The target is a putative GntR family transcriptional regulator from the Rhizobium/Agrobacterium group. Its site is largely helical, with a hydrophobic patch bordered by charged side chains.

Target sequence: MLDQSSPLSHLSLQPEGKNAFAFKRLKRALITCELAPADAVSEGEISERFGLGRAAVRNALARLEVEGFISPIPRNGWQVAPITGAAIGDILEARNLVQPQLATGVFTPEELANLRGVASQLDALIDRAETEAVLASRALDRSFLTLLAKPRGEIVVQWLNSALDHSARLLSYFEGSHPNYIPSSHTALVDLLENGDGAAAKGLLLDDLRRFREYIVDRMLRSKTFTSAFPQVAAATRMSEQPSINPSTASKILVGPSNSKKKGNEQ

Starting binder, a nanobody: QLQLVESGGGLVQAGGSMRLSCAASGTIDDYTFGWHRQAPGKQRELVAKINDPNPKADDSVKGRFTISRDNTKNTVYLQMNSLKVEDTAVYYCAAIDIDGNFPIYWGQGTQVTVSS

Predicted structure:
Amino acid sequence: MLDQSSPLSHLSLQPEGKNAFAFKRLKRALITCELAPADAVSEGEISERFGLGRAAVRNALARLEVEGFISPIPRNGWQVAPITGAAIGDILEARNLVQPQLATGVFTPEELANLRGVASQLDALIDRAETEAVLASRALDRSFLTLLAKPRGEIVVQWLNSALDHSARLLSYFEGSHPNYIPSSHTALVDLLENGDGAAAKGLLLDDLRRFREYIVDRMLRSKTFTSAFPQVAAATRMSEQPSINPSTASKILVGPSNSKKKGNEQ
Amino acid sequence: QLQLVESGGGLVQAGGSMRLSCAASGTIDDYTFGWHRQAPGKQRELVAKINDPNPKADDSVKGRFTISRDNTKNTVYLQMNSLKVEDTAVYYCAAIDIDGNFPIYWGQGTQVTVSS
């Protein structure tokens, strides 16, 4: 057993330490898309790739299934949760239900001072475009939202964190190594909270979520994954019976290329 | 389910202008719209998008193309100015429903041909 005074003591060989380490490592891999959406993976592959014990991997994957990042598949393995339009819609709906309501609480002067402190730190980074500054600004935005949620209780904080974890995965997926989404300033929001104007503060949080949604939709419209099903696959699929683009309502019929409309699409 | 019909394409000389229209079968208030184009042998690419009221053109056509929408007529427009031969493509209107499951609906496309 490692000495408790060692820098590595919290990474000890104890089962709880191995399980916690495996969970954090694999959650990071899922959120950063190191484990890619829709991939099928086995416990053995993950154990070998990440240098983790099989029991710790199994424990971590069971927890990550509960969090919605991965699901078991019949033979022996796991599927990383796909990023579909429905999944994106679920994440954005969860944020719309929780996040704007955080502004309607009553805040102590100490809570408001803490919120303003984080908002000021965020403002120092917002005009910087380098990767480290963008990522730091997102971490500060998350800290701000967490402080905003704390007066509502631990269950609300957990709901917010789940939605934010999945949102971070969407950003990793669409941005790869080039983060571009910069959070909004929260200075005006704190001013409204200090004046007791929770309704206007809620409006600013709704605007933030609209901005995030618009960014994700822009990424979807530029993504080959989300736009490639239309020309040939969607037309052929419409002839065969199963819609592949719209899971909720009736599918549209897509025809091949060309301004001449019906000509040239025999596929 | 939203149906989209593009119109306004055709032949135009380089340097000229053209306006494309995308008529929707229902109300468009809850949709983000994009205009995409696909040249022969190329991948489909986004050239402009609009979410109410924020139009944005892609950098490749910035300053030349403008997207706009008229929610009372359920129609989206693409104004194309200073057209170049390389703008020759089939232009597609796309709508994404920002409520529910984020499906993408496409029109059939309209051909734009820019002659030198």

Residues are numbered sequentially along each chain, not by an antibody scheme. All structures and binding outcomes here are computed predictions, not measurements.

At the start, the binder's CDR3 loop places F102 among target residues G85, I88, G89, L92, R213, V217 and M220. Its CDR2 loop meets target E214, D218, L221 and R222, while framework residues H36 and L46 also cover L221. This nanobody is the first working design, against which variants are judged until one replaces it.

What is the predicted binding consequence of A94Y+F102W? Decline, and a large one. Both substitutions lie in CDR3, where A94 has no stable partner and F102 occupies the hydrophobic patch. The variant cannot be placed reliably on the target. Crowding by the larger rings is plausible, but neither can be blamed individually. The working design stays.

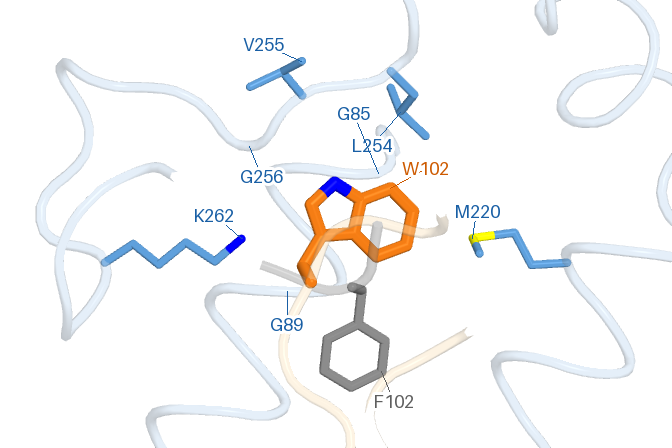
F102W is shown with the old side chain gray, the new one orange and target residues, including G85, G89 and M220, blue. In every panel, a dashed line is a polar contact in that particular model; the text follows the consensus of the predictions, so the two can differ.

Does N51Y+D52H hurt predicted binding? Yes, it does. In CDR2, N51 hydrogen-bonds to target E214, whereas tyrosine only rests against it in a shifted pose. Histidine gives up the marginal contact D52 has with the same glutamate. The lost bond, the added bulk or the removed negative charge could each contribute, and neither substitution is kept.

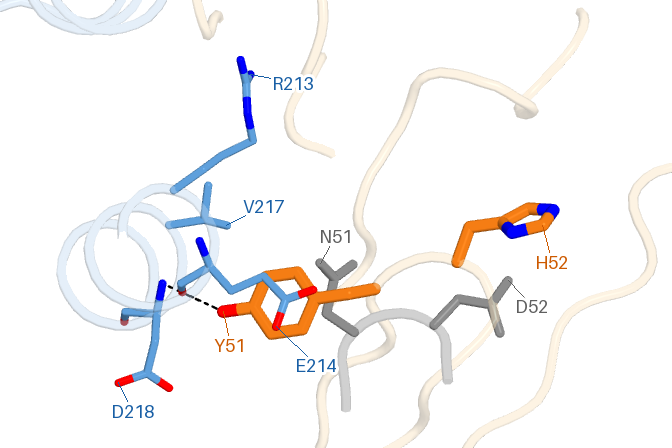
N51Y+D52H is shown beside target R213, E214, V217 and D218.

Is predicted binding lower or higher after N51S+P53D? Higher. Serine also touches target E214 without a hydrogen bond, so losing that bond need not be costly. Neither proline nor aspartate at CDR2 position 53 makes a lasting contact. The pose moves, but the contacts do not explain the gain. Both substitutions enter the working design.

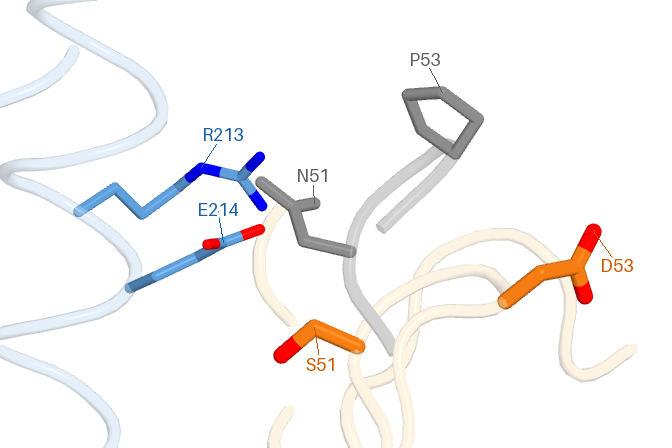
N51S+P53D is shown beside target R213 and E214.

Rank N54G+D99E against the working design: which is expected to bind more strongly? The variant appears stronger. In CDR2, glycine drops the faint contact of N54 with target E214, and CDR3 position 99 has no regular partner before or after. As the pose adjusts, however, binder S51 hydrogen-bonds to E214, and binder D52 and D53 form salt bridges with target R213 and R210, respectively. Glycine's flexibility may let CDR2 settle, though its effect is not isolated. Both are carried forward.

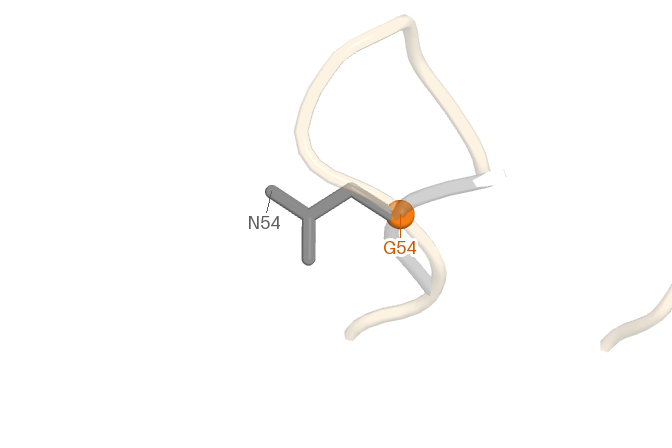
N54G is shown with the old binder laid onto the new pose and no target residue near enough to draw.

What does P103Q do to the modelled strength of the complex? It strengthens it. Neither residue at this CDR3 position holds on to the target, but the binder repositions and its E99 gains a salt bridge with target R213. Removing proline's backbone constraint may help the loop bring those charges together. P103Q joins the working design.

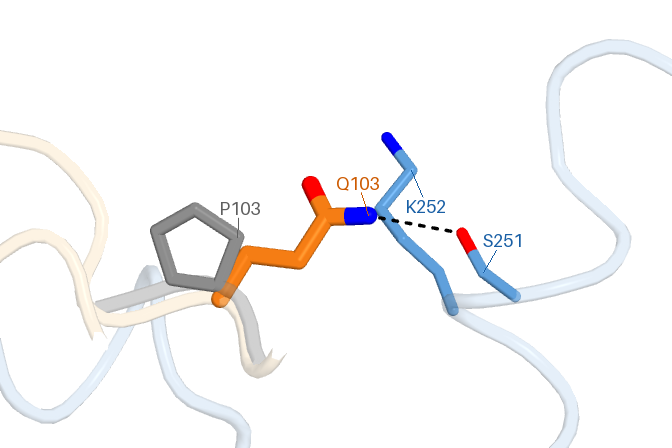
P103Q is shown in the new pose near target S251 and K252.

I need predicted binding at least as good as the working design's. Does F102R clear that bar? Yes, it roughly matches it. Arginine leaves target I88, L92, R213, V217 and M220, but forms salt bridges with target D90 and E93 and a hydrogen bond to the A86 backbone. Binder N101 loses its own bond to A86. The polar gains seem to offset the lost hydrophobic packing, and with no net benefit, F102 stays.

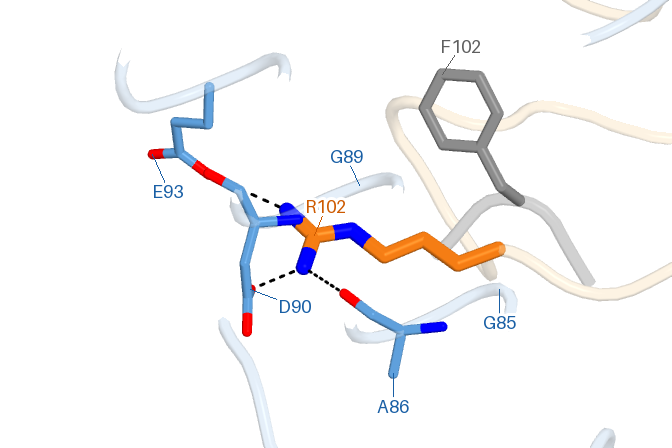
F102R is shown in the new pose with target G85, A86, G89, D90 and E93.

Which verdict describes the predicted effect of K49G on binding? Decline. This CDR2 lysine lies against target D218 and L221 and pairs its charge with D218. Glycine has no side chain for either job, which probably explains the loss. A new contact between binder I96 and target V217 does not make up for it, so K49 is retained.

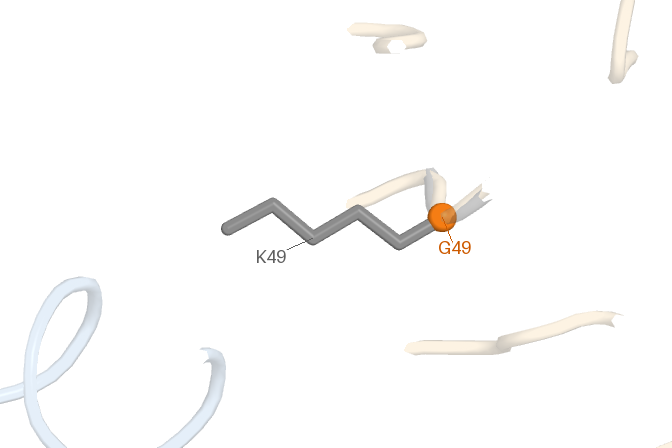
K49G is shown with the old binder overlaid on the new pose and no target residue within drawing range.

Is S51K+N101F expected to hurt binding? Yes, it weakens it. In CDR3, F101 preserves the backbone hydrogen bond and packing with target A86. In CDR2, lysine touches target E214 but loses serine's hydrogen bond and forms no salt bridge, despite its opposite charge. Other contacts rearrange, and binder D53 separates from target R210. Bulk at position 51 is the likelier culprit, as with tyrosine earlier, though neither is tested alone. The pair is dropped.

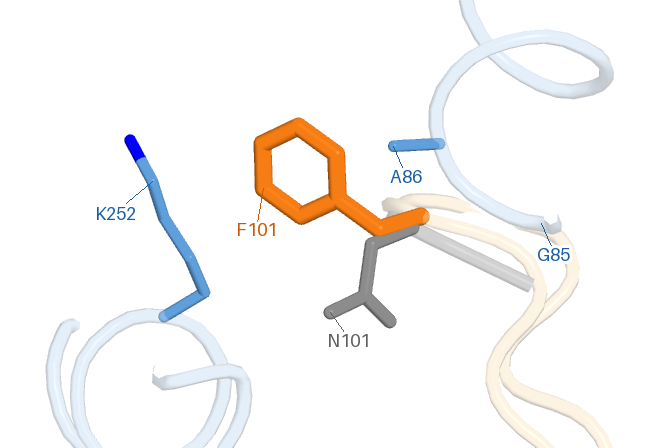
N101F is shown in the new pose with target G85, A86 and K252.

Is computed binding lower or higher after I104L? Neither; it is essentially the same. Both side chains at this CDR3 position lean on target F226, even as the pose changes. Their similar size and hydrophobicity presumably make them interchangeable here. The working design keeps I104.

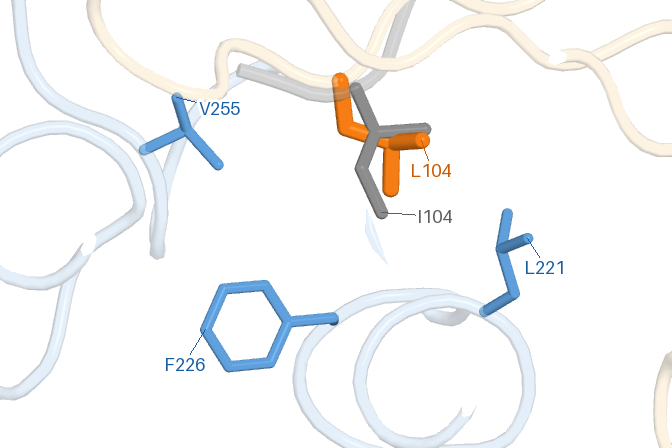
I104L is shown in the new pose with target L221, F226 and V255.

Between A94I+G100Q and the working design, which is predicted to bind more strongly? Neither; they look equivalent. Within CDR3, isoleucine turns a glancing contact with target L221 into closer packing, while glutamine, like glycine, only grazes target G89. Binder Q43 gains a hydrogen bond to target K224, but binder H36 loses its packing on L221 and E99 its salt bridge with target R213. These changes may cancel, and neither substitution is adopted.

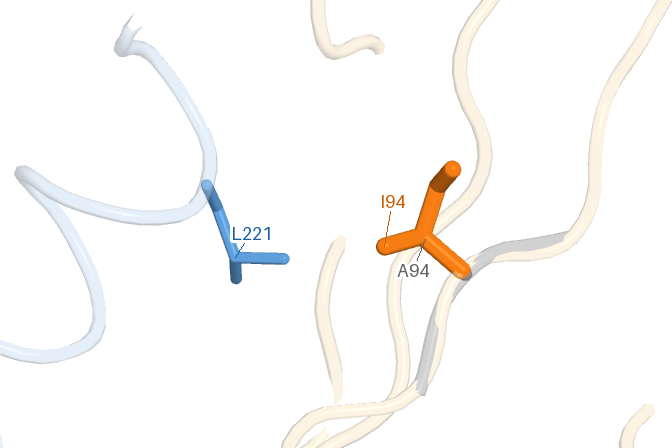
A94I is shown in the new pose beside target L221.

What does D53E+I96R do to the predicted strength of the complex? It weakens it greatly. In the working design, D53 of CDR2 pairs with target R210, and I96 of CDR3 sits against target M220 and L221. No dependable pose emerges for the variant. Putting a long, charged arginine into that hydrophobic spot seems more disruptive than lengthening an acid, but the effects cannot be separated. Both are discarded.

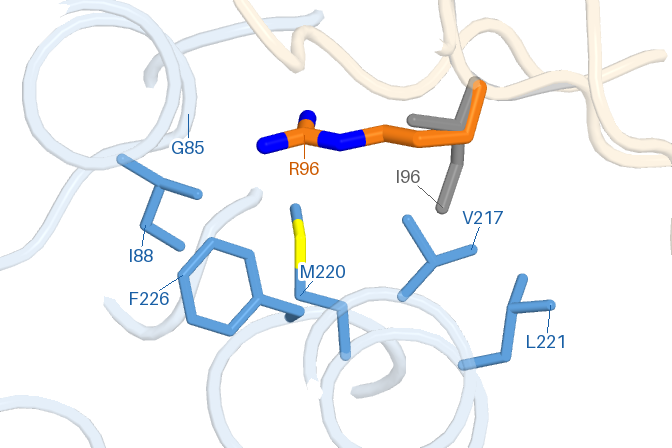
I96R is laid onto the earlier design's pose with target G85, I88, V217, M220, L221 and F226.

Suppose a variant must at least equal the working design in predicted binding. Does N101Y qualify? Yes, it comes out about level. Tyrosine retains this CDR3 position's packing and hydrogen bond with target A86. That bond joins the two backbones, which probably explains why asparagine, phenylalanine and tyrosine all support it. N101 remains.

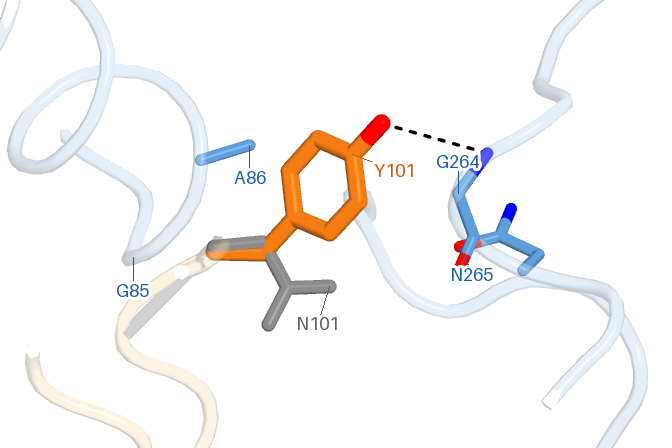
N101Y is shown in the new pose with target G85, A86, G264 and N265.

What change in binding is expected from I96V+I104L? None. In CDR3, valine still meets target M220 and L221 and adds V217 as the binder shifts, while leucine maintains the contact with target F226. Preserving the aliphatic character of both positions appears sufficient. The working design is unchanged.

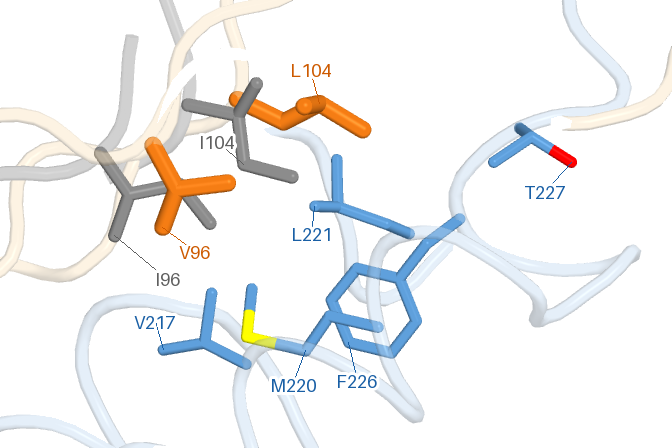
I96V+I104L is shown with target V217, M220, L221, F226 and T227.

Does D53Y hurt modelled binding? No, it is essentially unchanged. The CDR2 aspartate pairs with target R210 but lies near the like charge of target E214. Tyrosine instead lies against both and hydrogen-bonds to the backbone of target R211, while binder K49 gains a salt bridge with E214. New contacts and reduced repulsion may repay the lost charge pair. D53 is kept.

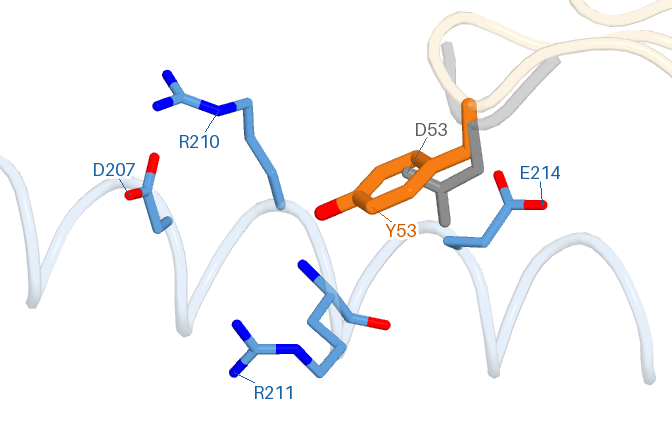
D53Y is shown in the new pose with target D207, R210, R211 and E214.

Is predicted binding lower or higher after F102L+Q103D? Neither; it is about the same. In CDR3, leucine keeps target G85, L92 and M220, loses the ring's other partners and gains a backbone hydrogen bond with G85. Aspartate only brushes target G85 and A86. Binder N101 loses its bond to A86, while binder Q43 gains one to target K224. The exchanges seem to balance, and the pair is not carried forward.

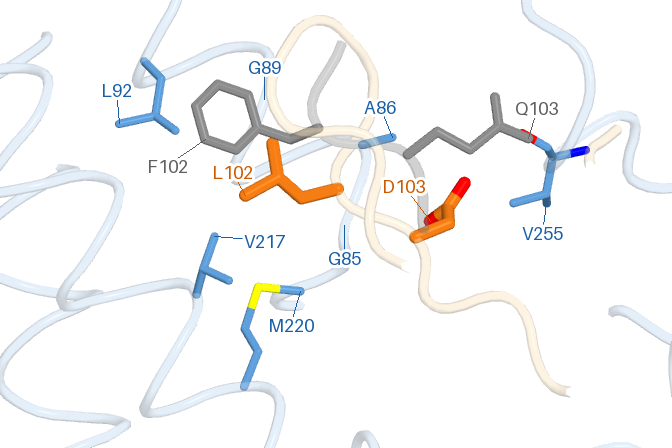
F102L+Q103D is shown with target residues including G85, A86, L92 and M220.

The best design overall carries N51S+P53D+N54G+D99E+P103Q and is predicted to bind far better than the start, with a confidently modelled interface.

Its sequence: QLQLVESGGGLVQAGGSMRLSCAASGTIDDYTFGWHRQAPGKQRELVAKISDDGPKADDSVKGRFTISRDNTKNTVYLQMNSLKVEDTAVYYCAAIDIEGNFQIYWGQGTQVTVSS

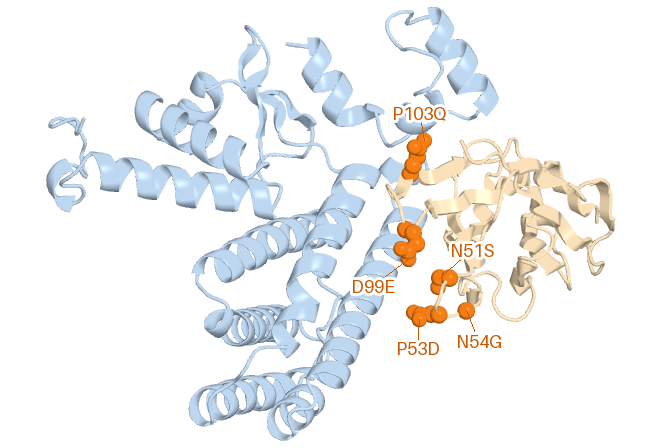
The final complex is shown with the target pale blue, the binder pale orange and side chains that differ from the start as orange spheres.

For this target, the predictions favor a hydrophobic center bordered by complementary charges. Binder I96, F102 and I104 cover the patch around target L92, V217, M220, L221 and F226, supported by binder T32, H36 and L46. Aliphatic side chains suit positions 96 and 104. Position 102 also accepts leucine, at least alongside Q103D, or an arginine that reaches nearby target acids. Position 101 bonds through its backbone and tolerates tyrosine.

Around that center, the favored design pairs binder K49 with target D218, binder D58 with target R222, and binder D52 and E99 with target R213. Either aspartate or tyrosine at 53 serves against target R210. The predictions also favor a small polar residue at 51, glutamine over proline at 103, and glycine at 54 together with glutamate at 99, so residues without direct contacts deserve attention too. They argue against removing the K49 side chain and, less certainly because these come from paired substitutions, against bulk at 51, arginine at 96, and larger aromatics at 94 and 102 together.